# Nanobody changes at the surface of a Streptomyces zincin-like fold protein

The surface covered by the nanobody comprised a β-strand, the neighbouring loops and part of a helix. It belonged to a Streptomyces glycoside hydrolase family 20 zincin-like fold domain-containing protein, of which the sequence below may be one domain. All structures and binding outcomes were predictions, unsupported by experimental measurement.

Target: MPAPTDWTPGPGHYRHTRATRLVADGPEERRVAGTLADDLRAAGHGTVPAVRGGARTGDIVIDVRPDRASLNTEGYELRSGARLSVTAATDTGTFCGTRTVLQLLGRP

Starting nanobody: QVQLVESGGGVVQPGRSLRLSCAASGSVSSILLMGWYRQAPGKQRELVASIIIVISLTNYADSVKGRFTISRDNSKNTMYLQMNSLKPEDTAVYYCYALDYNIIRVGGPPDDAYWGQGTQVTVSS

Predicted starting complex, target first:
């Protein structure tokens, strides 16, 4: 696997690579993931497949958690590590989080 | 560790302005987001404004949008809150907060944040 040519400017240790996938299990998450995949392609990050199931190193995880009532309707949390998670109480919140991810990643 | 020190609070008449400052020291390079919460007597803390440091992306509570402006001086590791058109409802203790290293949270309480000690803002009516 070739070494990535750019480091993610994102929070923490997250590293975006050619192996990165979008992990989205529910229908709301999958809609947001689809839009993010299109935007990543338009920004020059290539095709980033959306998948279901367990996350791996380098993945972006989109997760709607209605029990996160402390986040308002557009609120979100980005948490970085081996993977980057976008968590919100609503699909609108996860969408807002993906806009921030695009700005943090920039163009390759 | 990060230490945060607020200043700039005071007593003002309605319609006037104040500027709050939050000076950060310690491991400041690890800070990803800074912001302001406020707490009025007998009420829960509420979000006022935040800024994602690396991209200068701001977020405001609806109650302050258009009146308050958050900004940052990179050279001084200092965040500011310019508060214009102050109202009696703005009376509260204002707390600076920061999220470090691997967390950005917008639109909700900052679990595991560093907090300042607070500065009182009183708008007399």
């Amino acid at each position: 696997m070739p070494a990535p040519t750019d480091w993610t400017p994102g929070p923490g240790h997250y590293r975006h690579t050619r192996a990165t996938r979008l992990v989205a299990d529910g229908p709301e998450e999958r809609r947001v993931a689809g839009t993010l995949a299109d935007d990543l392609r338009a920004a020059g990050h290539g095709t980033v497949p959306a998948v279901r199931g367990g996350a791996r190193t380098g993945d972006i995880v989109i997760d709607v958690r209605p029990d996160r009532a402390s986040l308002n309707t557009e609120g979100y949390e980005l948490r970085s590590g081996a993977r980057l998670s976008v968590t919100a109480a609503t699909d609108t919140g996860t969408f807002c989080g993906t806009r921030t991810v695009l700005q943090l990643l920039g163009r390759p | 560790q990060v230490q945060l020190v607020e200043s700039g609070g005071g007593v003002v008449q309605p319609g006037r302005s104040l500027r709050l400052s939050c000076a950060a020291s310690g491991s400041v390079s690890s800070i990803l987001l800074m912001g302001w919460y406020r707490q009025a007597p007998g009420k829960q803390r509420e979000l006022v404004a935040s800024i994602i440091i690396v991209i200068s992306l701001t977020n405001y509570a609806d109650s302050v949008k258009g009146r308050f402006t958050i900004s940052r001086d990179n050279s001084k590791n200092t965040m500011y809150l310019q508060m214009n058109s102050l109202k009696p409802e703005d009376t509260a203790v204002y707390y600076c907060y920061a999220l470090d290293y691997n967390i950005i949270r917008v639109g909700g309480p900052p679990d595991d944040a560093y907090w300042g000690q607070g500065t009182q803002v009183t708008v007399s009516s």

Numbering runs sequentially along each chain and follows no antibody scheme. Changed residues always belong to the binder. Initially, the binder's CDR3 loop formed backbone hydrogen bonds with target Asn72 and with strand residues Tyr76, Leu78 and Ser80, while CDR2 rested against the helix.

Round 1. Leucine 57 was changed to tryptophan and valine 106 to leucine. Leu57 had contacted target Thr100, and Val106 had lain against target Tyr76, bonded to its backbone. Bearing these substitutions, the binder was predicted to bind far less strongly. No reliable pose emerged. Tryptophan may have crowded the helix, or leucine suited strand pairing less than β-branched valine.

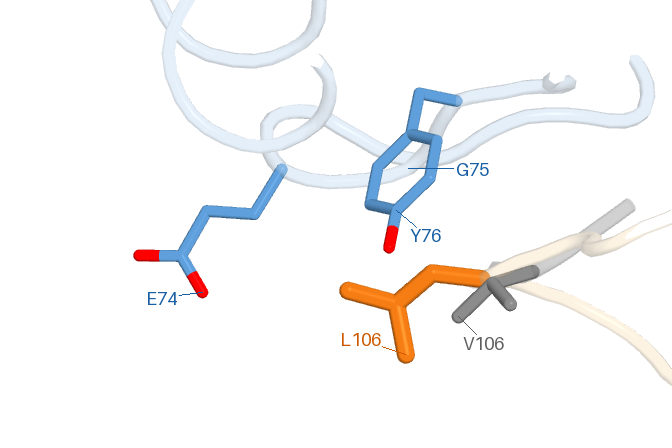
Valine 106 to leucine near target Glu74, Gly75 and Tyr76, with the old side chain gray, the new one orange and target residues blue. Throughout, dashed lines are the polar contacts of just the one model drawn; some don't hold up in repeat predictions, and the text doesn't count them.

Round 2. Valine 54, which grazed target Leu104, was changed to glutamine, and glycine 107, backbone-bonded to target Asn72, to asparagine. This variant was expected to bind more tightly than the starting design and became the baseline. Asn107 kept the bond, and Gln54 settled against Leu104. Glutamine's longer reach may have helped, although neither change was tested alone.

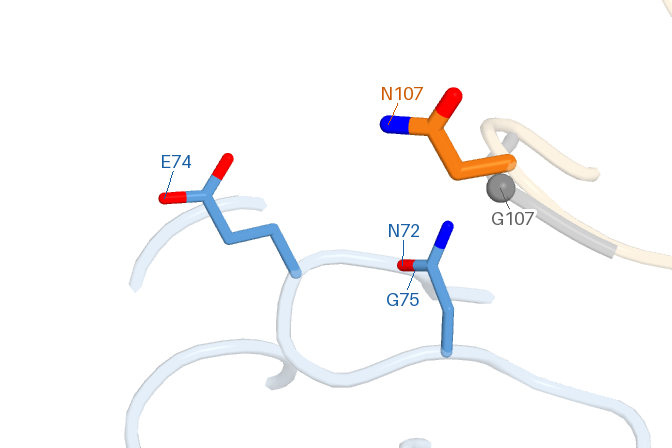
Glycine 107 to asparagine near target Asn72, Glu74 and Gly75.

Round 3. Isoleucine 103, against target Arg79, was changed to aspartate, and proline 109, against target Ser70, to tryptophan. Introducing both gave a large decline in predicted binding. The binder docked differently, with Trp109 on target Arg107 and Asp103 lacking a stable partner. Aspartate, a poor strand former, may have disrupted the pairing.

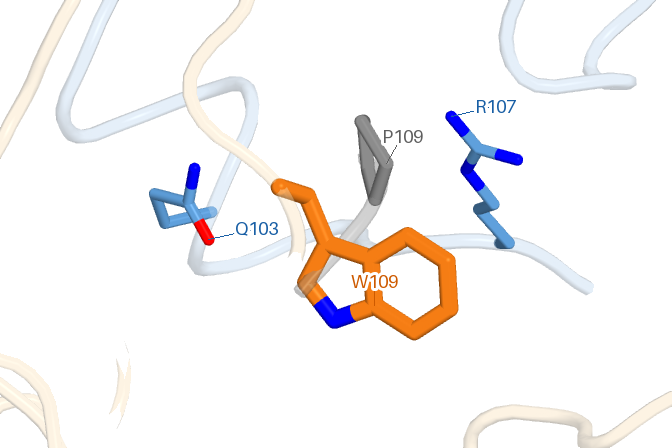
Proline 109 to tryptophan, overlaid near target Gln103 and Arg107.

Round 4. Leucine 32, against target Gly12, and asparagine 107, backbone-bonded to target Asn72, were both changed to tyrosine. The computed result was much poorer binding. The binder could not be placed reliably, so contacts offered no explanation.

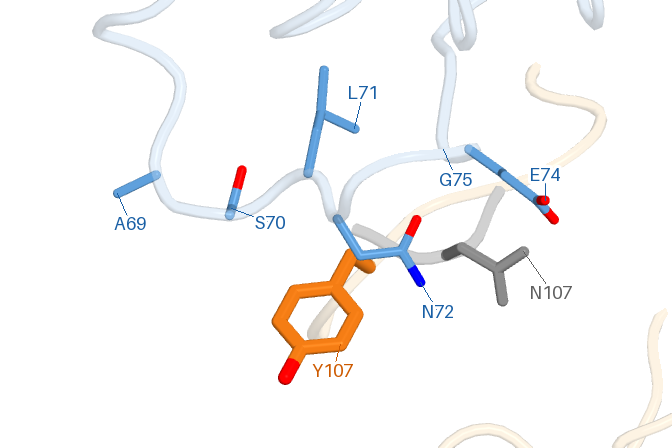
Asparagine 107 to tyrosine near target Ser70, Leu71 and Asn72.

Round 5. Leucine 32 to tyrosine was next paired with aspartate 112 to serine. Leu32 had touched target Gly12, and Asp112 had formed a salt bridge with target Arg79. With these substitutions, the binder was predicted to bind far less strongly, and its pose was uncertain. Two losses involving Tyr32 suggested a poor fit for the ring, though removing the salt bridge could also have mattered.

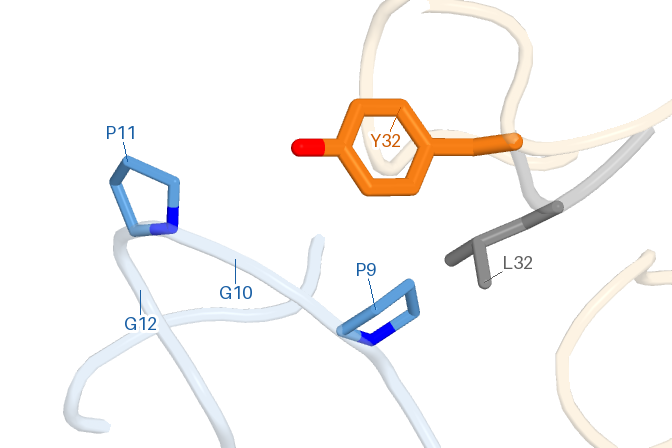
Leucine 32 to tyrosine beside target Pro9 through Gly12.

Round 6. Tyrosine 101 was changed to phenylalanine and isoleucine 104 to tryptophan. Tyr101 had brushed target His13, while Ile104 had rested on target Leu78 and paired with its backbone. The variant was expected to bind much more weakly than the baseline. No dependable complex resulted, possibly because the bulky indole disturbed strand pairing.

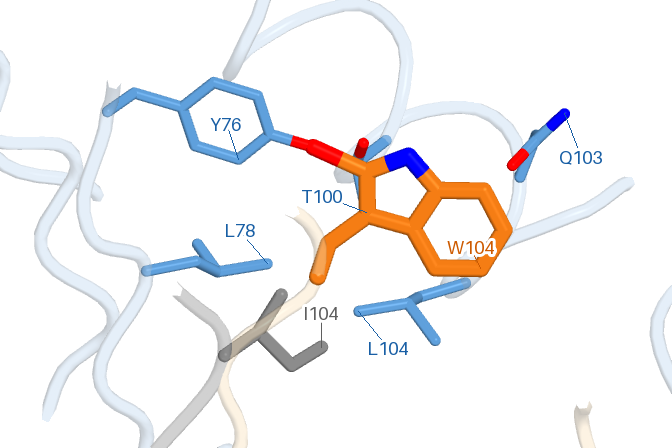
Isoleucine 104 to tryptophan near target Tyr76, Leu78 and Leu104.

Round 7. Isoleucine 104, paired with target Leu78, was changed to histidine, and proline 109, against target Ser70, to valine. Introducing them brought a steep decline in modelled binding and left the pose unresolved. Losing either isoleucine's strand preference or proline's rigidity could have been responsible.

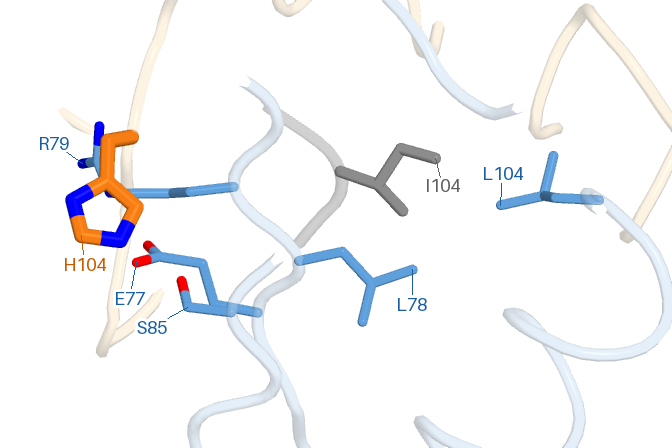
Isoleucine 104 to histidine, overlaid on the baseline near target Glu77, Leu78 and Arg79.

Round 8. Leucine 57, against target Thr100, was changed to isoleucine, and glycine 108, which only skimmed target Ser70 and Leu71, to tryptophan. The predicted outcome was improved binding, and both changes entered the baseline. Ile57 met target Gln103, while Trp108 lay against target Arg68, Ser70, Gly75, Tyr76, Glu77 and Ala88. Binder Asn107 exchanged its bond to target Asn72 for bonds to Ser70 and Leu71. Target Leu71 also gained contact with binder framework residue Leu47 and lost it with binder Arg105. The indole probably helped by covering surface that glycine had left bare, although its effect was not isolated.

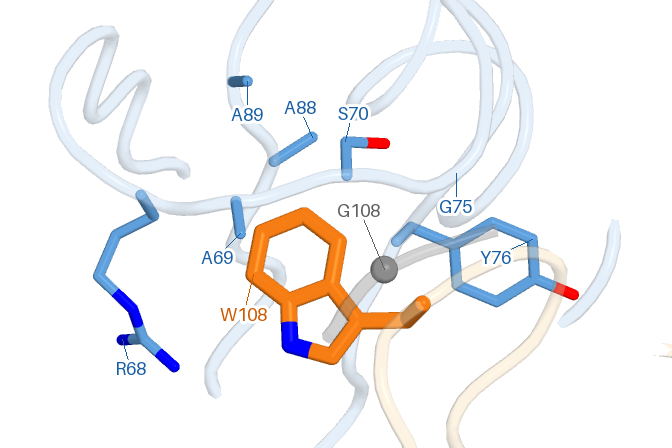
Glycine 108 to tryptophan among target Arg68, Ser70, Tyr76 and Ala88.

Round 9. Isoleucine 104, paired with target Leu78, was changed to proline, and arginine 105, salt-bridged to target Glu77 but close to the like-charged Arg79, to phenylalanine. So substituted, the binder was predicted to bind far less strongly, with no reliable placement. Proline lacks the amide hydrogen used in strand pairing and phenylalanine cannot form a salt bridge, so either could explain the loss.

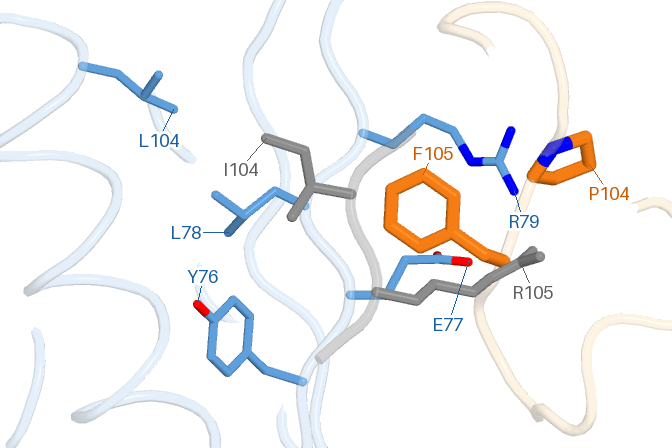
Isoleucine 104 to proline and arginine 105 to phenylalanine, overlaid on the baseline beside target Tyr76 through Arg79.

Round 10. Isoleucine 57, against target Gln103, was changed back to leucine, and isoleucine 103, against target Arg79, to threonine. The variant was expected to bind more tightly than the baseline and replaced it. Leu57 regained target Thr100, and Thr103 contacted target Glu77. Binder Asn102 gained a hydrogen bond to the backbone of target Ser80, while binder Ile104 lost its packing against target Leu78. Threonine may have suited these charged surroundings by adding polarity while keeping β-branching, but the reversion could have contributed.

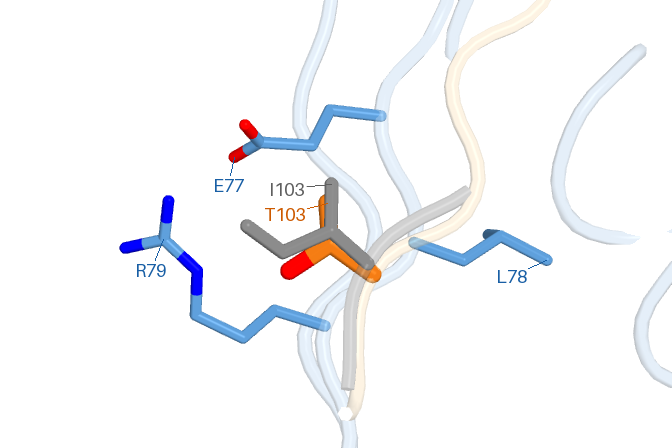
Isoleucine 103 to threonine beside target Glu77, Leu78 and Arg79.

Round 11. Leucine 32, now against target Pro9, was changed to valine, and isoleucine 55, against target Gln103 and Leu104, to phenylalanine. The computed result was much poorer binding. Both positions kept their partners, but binder Leu57 lost target Thr100. The ring may have displaced CDR2, though the contacts hardly explained so large a loss.

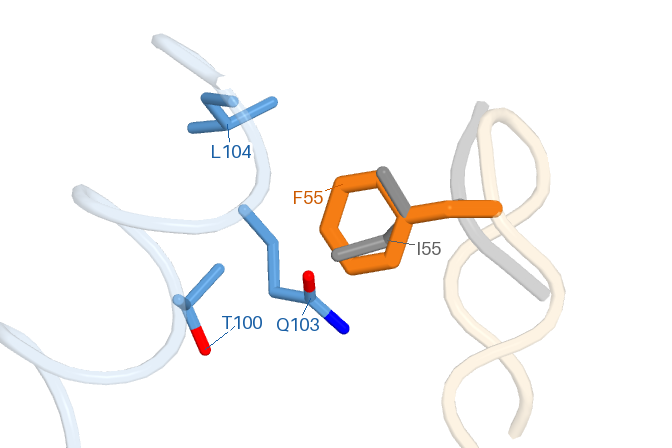
Isoleucine 55 to phenylalanine near target Thr100, Gln103 and Leu104.

Round 12. Glutamine 54, against target Leu104, was changed back to valine, and proline 109, now against target Ala69 and Leu71, to tyrosine. The prediction for this pair was far poorer binding, without a trustworthy pose. As in rounds 3 and 7, removing proline may have loosened CDR3, and valine may also have reached the helix less well.

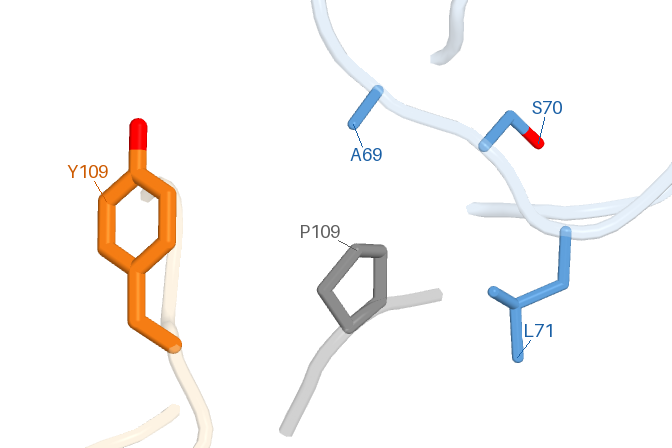
Proline 109 to tyrosine, overlaid on the baseline near target Ala69, Ser70 and Leu71.

Round 13. Asparagine 102, hydrogen-bonded to target Ser80 through backbone and side chain, was changed to threonine, and valine 106, paired with target Tyr76, to aspartate. Bearing both, the binder was predicted to bind far less strongly. In a different pose, Thr102 had no lasting contact and Asp106 merely grazed target Gln103. The changes probably undermined both ends of the strand pairing.

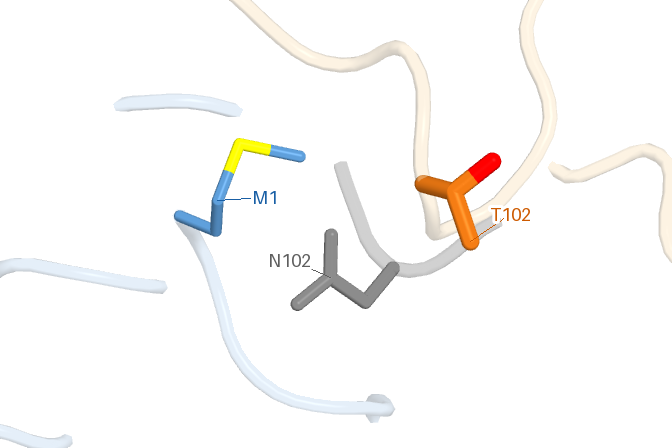
Asparagine 102 to threonine, overlaid near target Met1.

Round 14. Isoleucine 104, backbone-bonded to target Leu78, was changed to phenylalanine, and tryptophan 108, covering the target patch around Arg68, Tyr76 and Ala88, to serine. Much weaker binding than the baseline's was expected, and no pose was convincing. Serine was presumably too small to replace the indole, although every other replacement of Ile104 had also accompanied a loss.

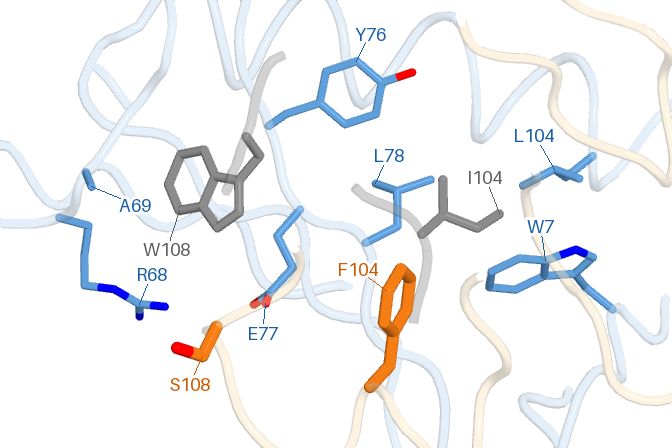
Isoleucine 104 to phenylalanine and tryptophan 108 to serine, overlaid on the baseline near target Arg68, Tyr76 and Leu78.

Round 15. Asparagine 102, bonded to target Ser80, was changed to glutamate, and threonine 103, against target Glu77, to glutamine. Introducing these produced a large decline in predicted binding. The binder adopted another pose in which neither residue held a contact. The longer side chains may have sacrificed asparagine's bonding geometry and threonine's strand preference.

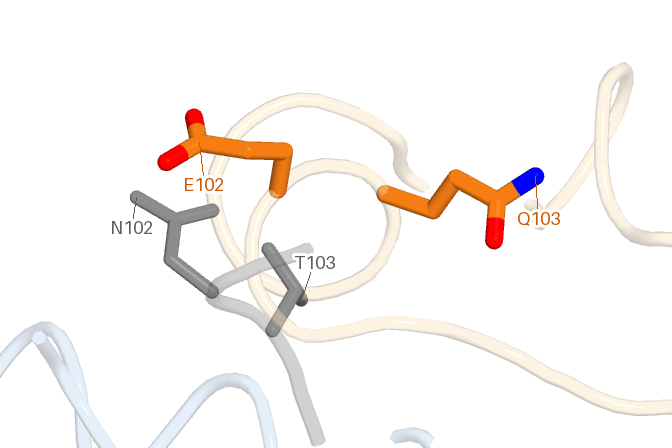
Overlay of asparagine 102 to glutamate and threonine 103 to glutamine.

Round 16. Tyrosine 101, now against target Pro11, was changed to isoleucine, and asparagine 102, bonded to target Ser80, to arginine. The modelled outcome was much poorer binding. The pose shifted and neither new residue engaged the target consistently, again suggesting a role for asparagine's short amide.

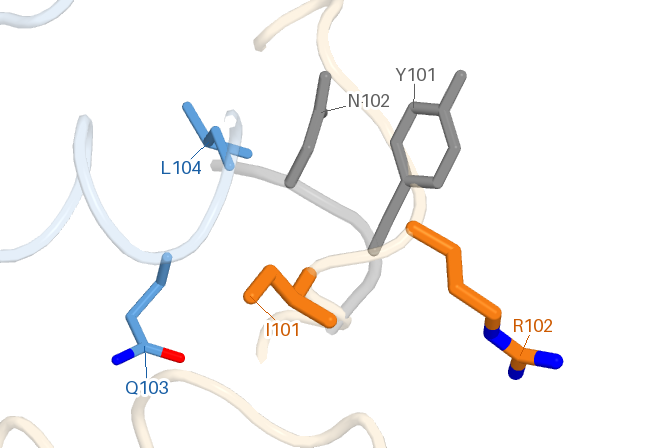
Tyrosine 101 to isoleucine and asparagine 102 to arginine, overlaid near target Gln103 and Leu104.

Round 17. Threonine 103 was changed to arginine and arginine 105 to glutamine. Both had contacted target Glu77, Arg105 through a salt bridge. Carrying these substitutions, the binder was predicted to bind far less strongly. It sat differently, with Arg103 lacking a stable partner and Gln105 brushing target Arg99. Moving the positive charge along the strand apparently could not replace the original salt bridge.

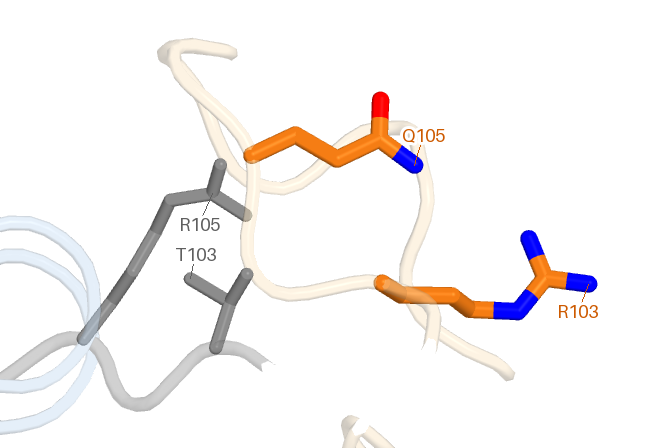
Overlay of threonine 103 to arginine and arginine 105 to glutamine.

The best design came from round 10 and was predicted to bind far better than the start, in a confidently modelled complex. It carried valine 54 to glutamine, isoleucine 103 to threonine, glycine 107 to asparagine and glycine 108 to tryptophan.

Final nanobody: QVQLVESGGGVVQPGRSLRLSCAASGSVSSILLMGWYRQAPGKQRELVASIIIQISLTNYADSVKGRFTISRDNSKNTMYLQMNSLKPEDTAVYYCYALDYNTIRVNWPPDDAYWGQGTQVTVSS

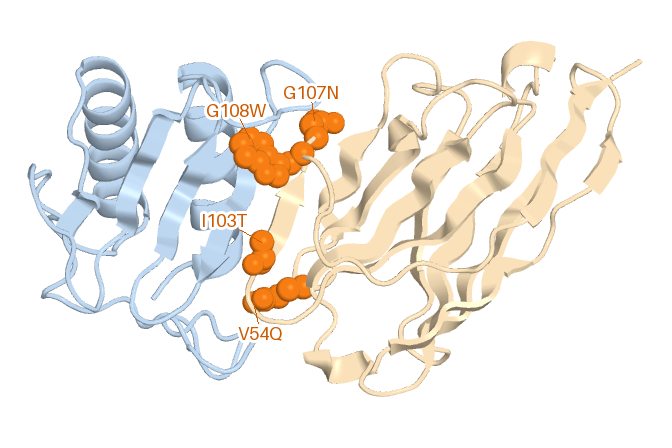
The final complex, with the target pale blue, the binder pale orange and side chains differing from the start as orange spheres.

Because changes came in pairs, preferences at single positions remained inferences. The predictions favored a CDR3 whose Asn102, Ile104 and Val106 paired with the backbone of target Ser80, Leu78 and Tyr76. This binder segment fared best with a short amide at 102, β-branched residues at 103, 104 and 106, and Arg105 facing target Glu77. Beyond it, the favored binder had Asn107 bonded to the target loop, a large aromatic at 108 and proline at 109. Binder Gln54, Ile55 and Leu57 covered the helix, while Leu32 and Tyr101 met target Pro9 and Pro11. The predictions disfavored designs that placed aromatic rings at binder positions 32, 55, 57 or 104, replaced Asn102 or Pro109, shrank Trp108, or gave up the salt bridge to target Glu77.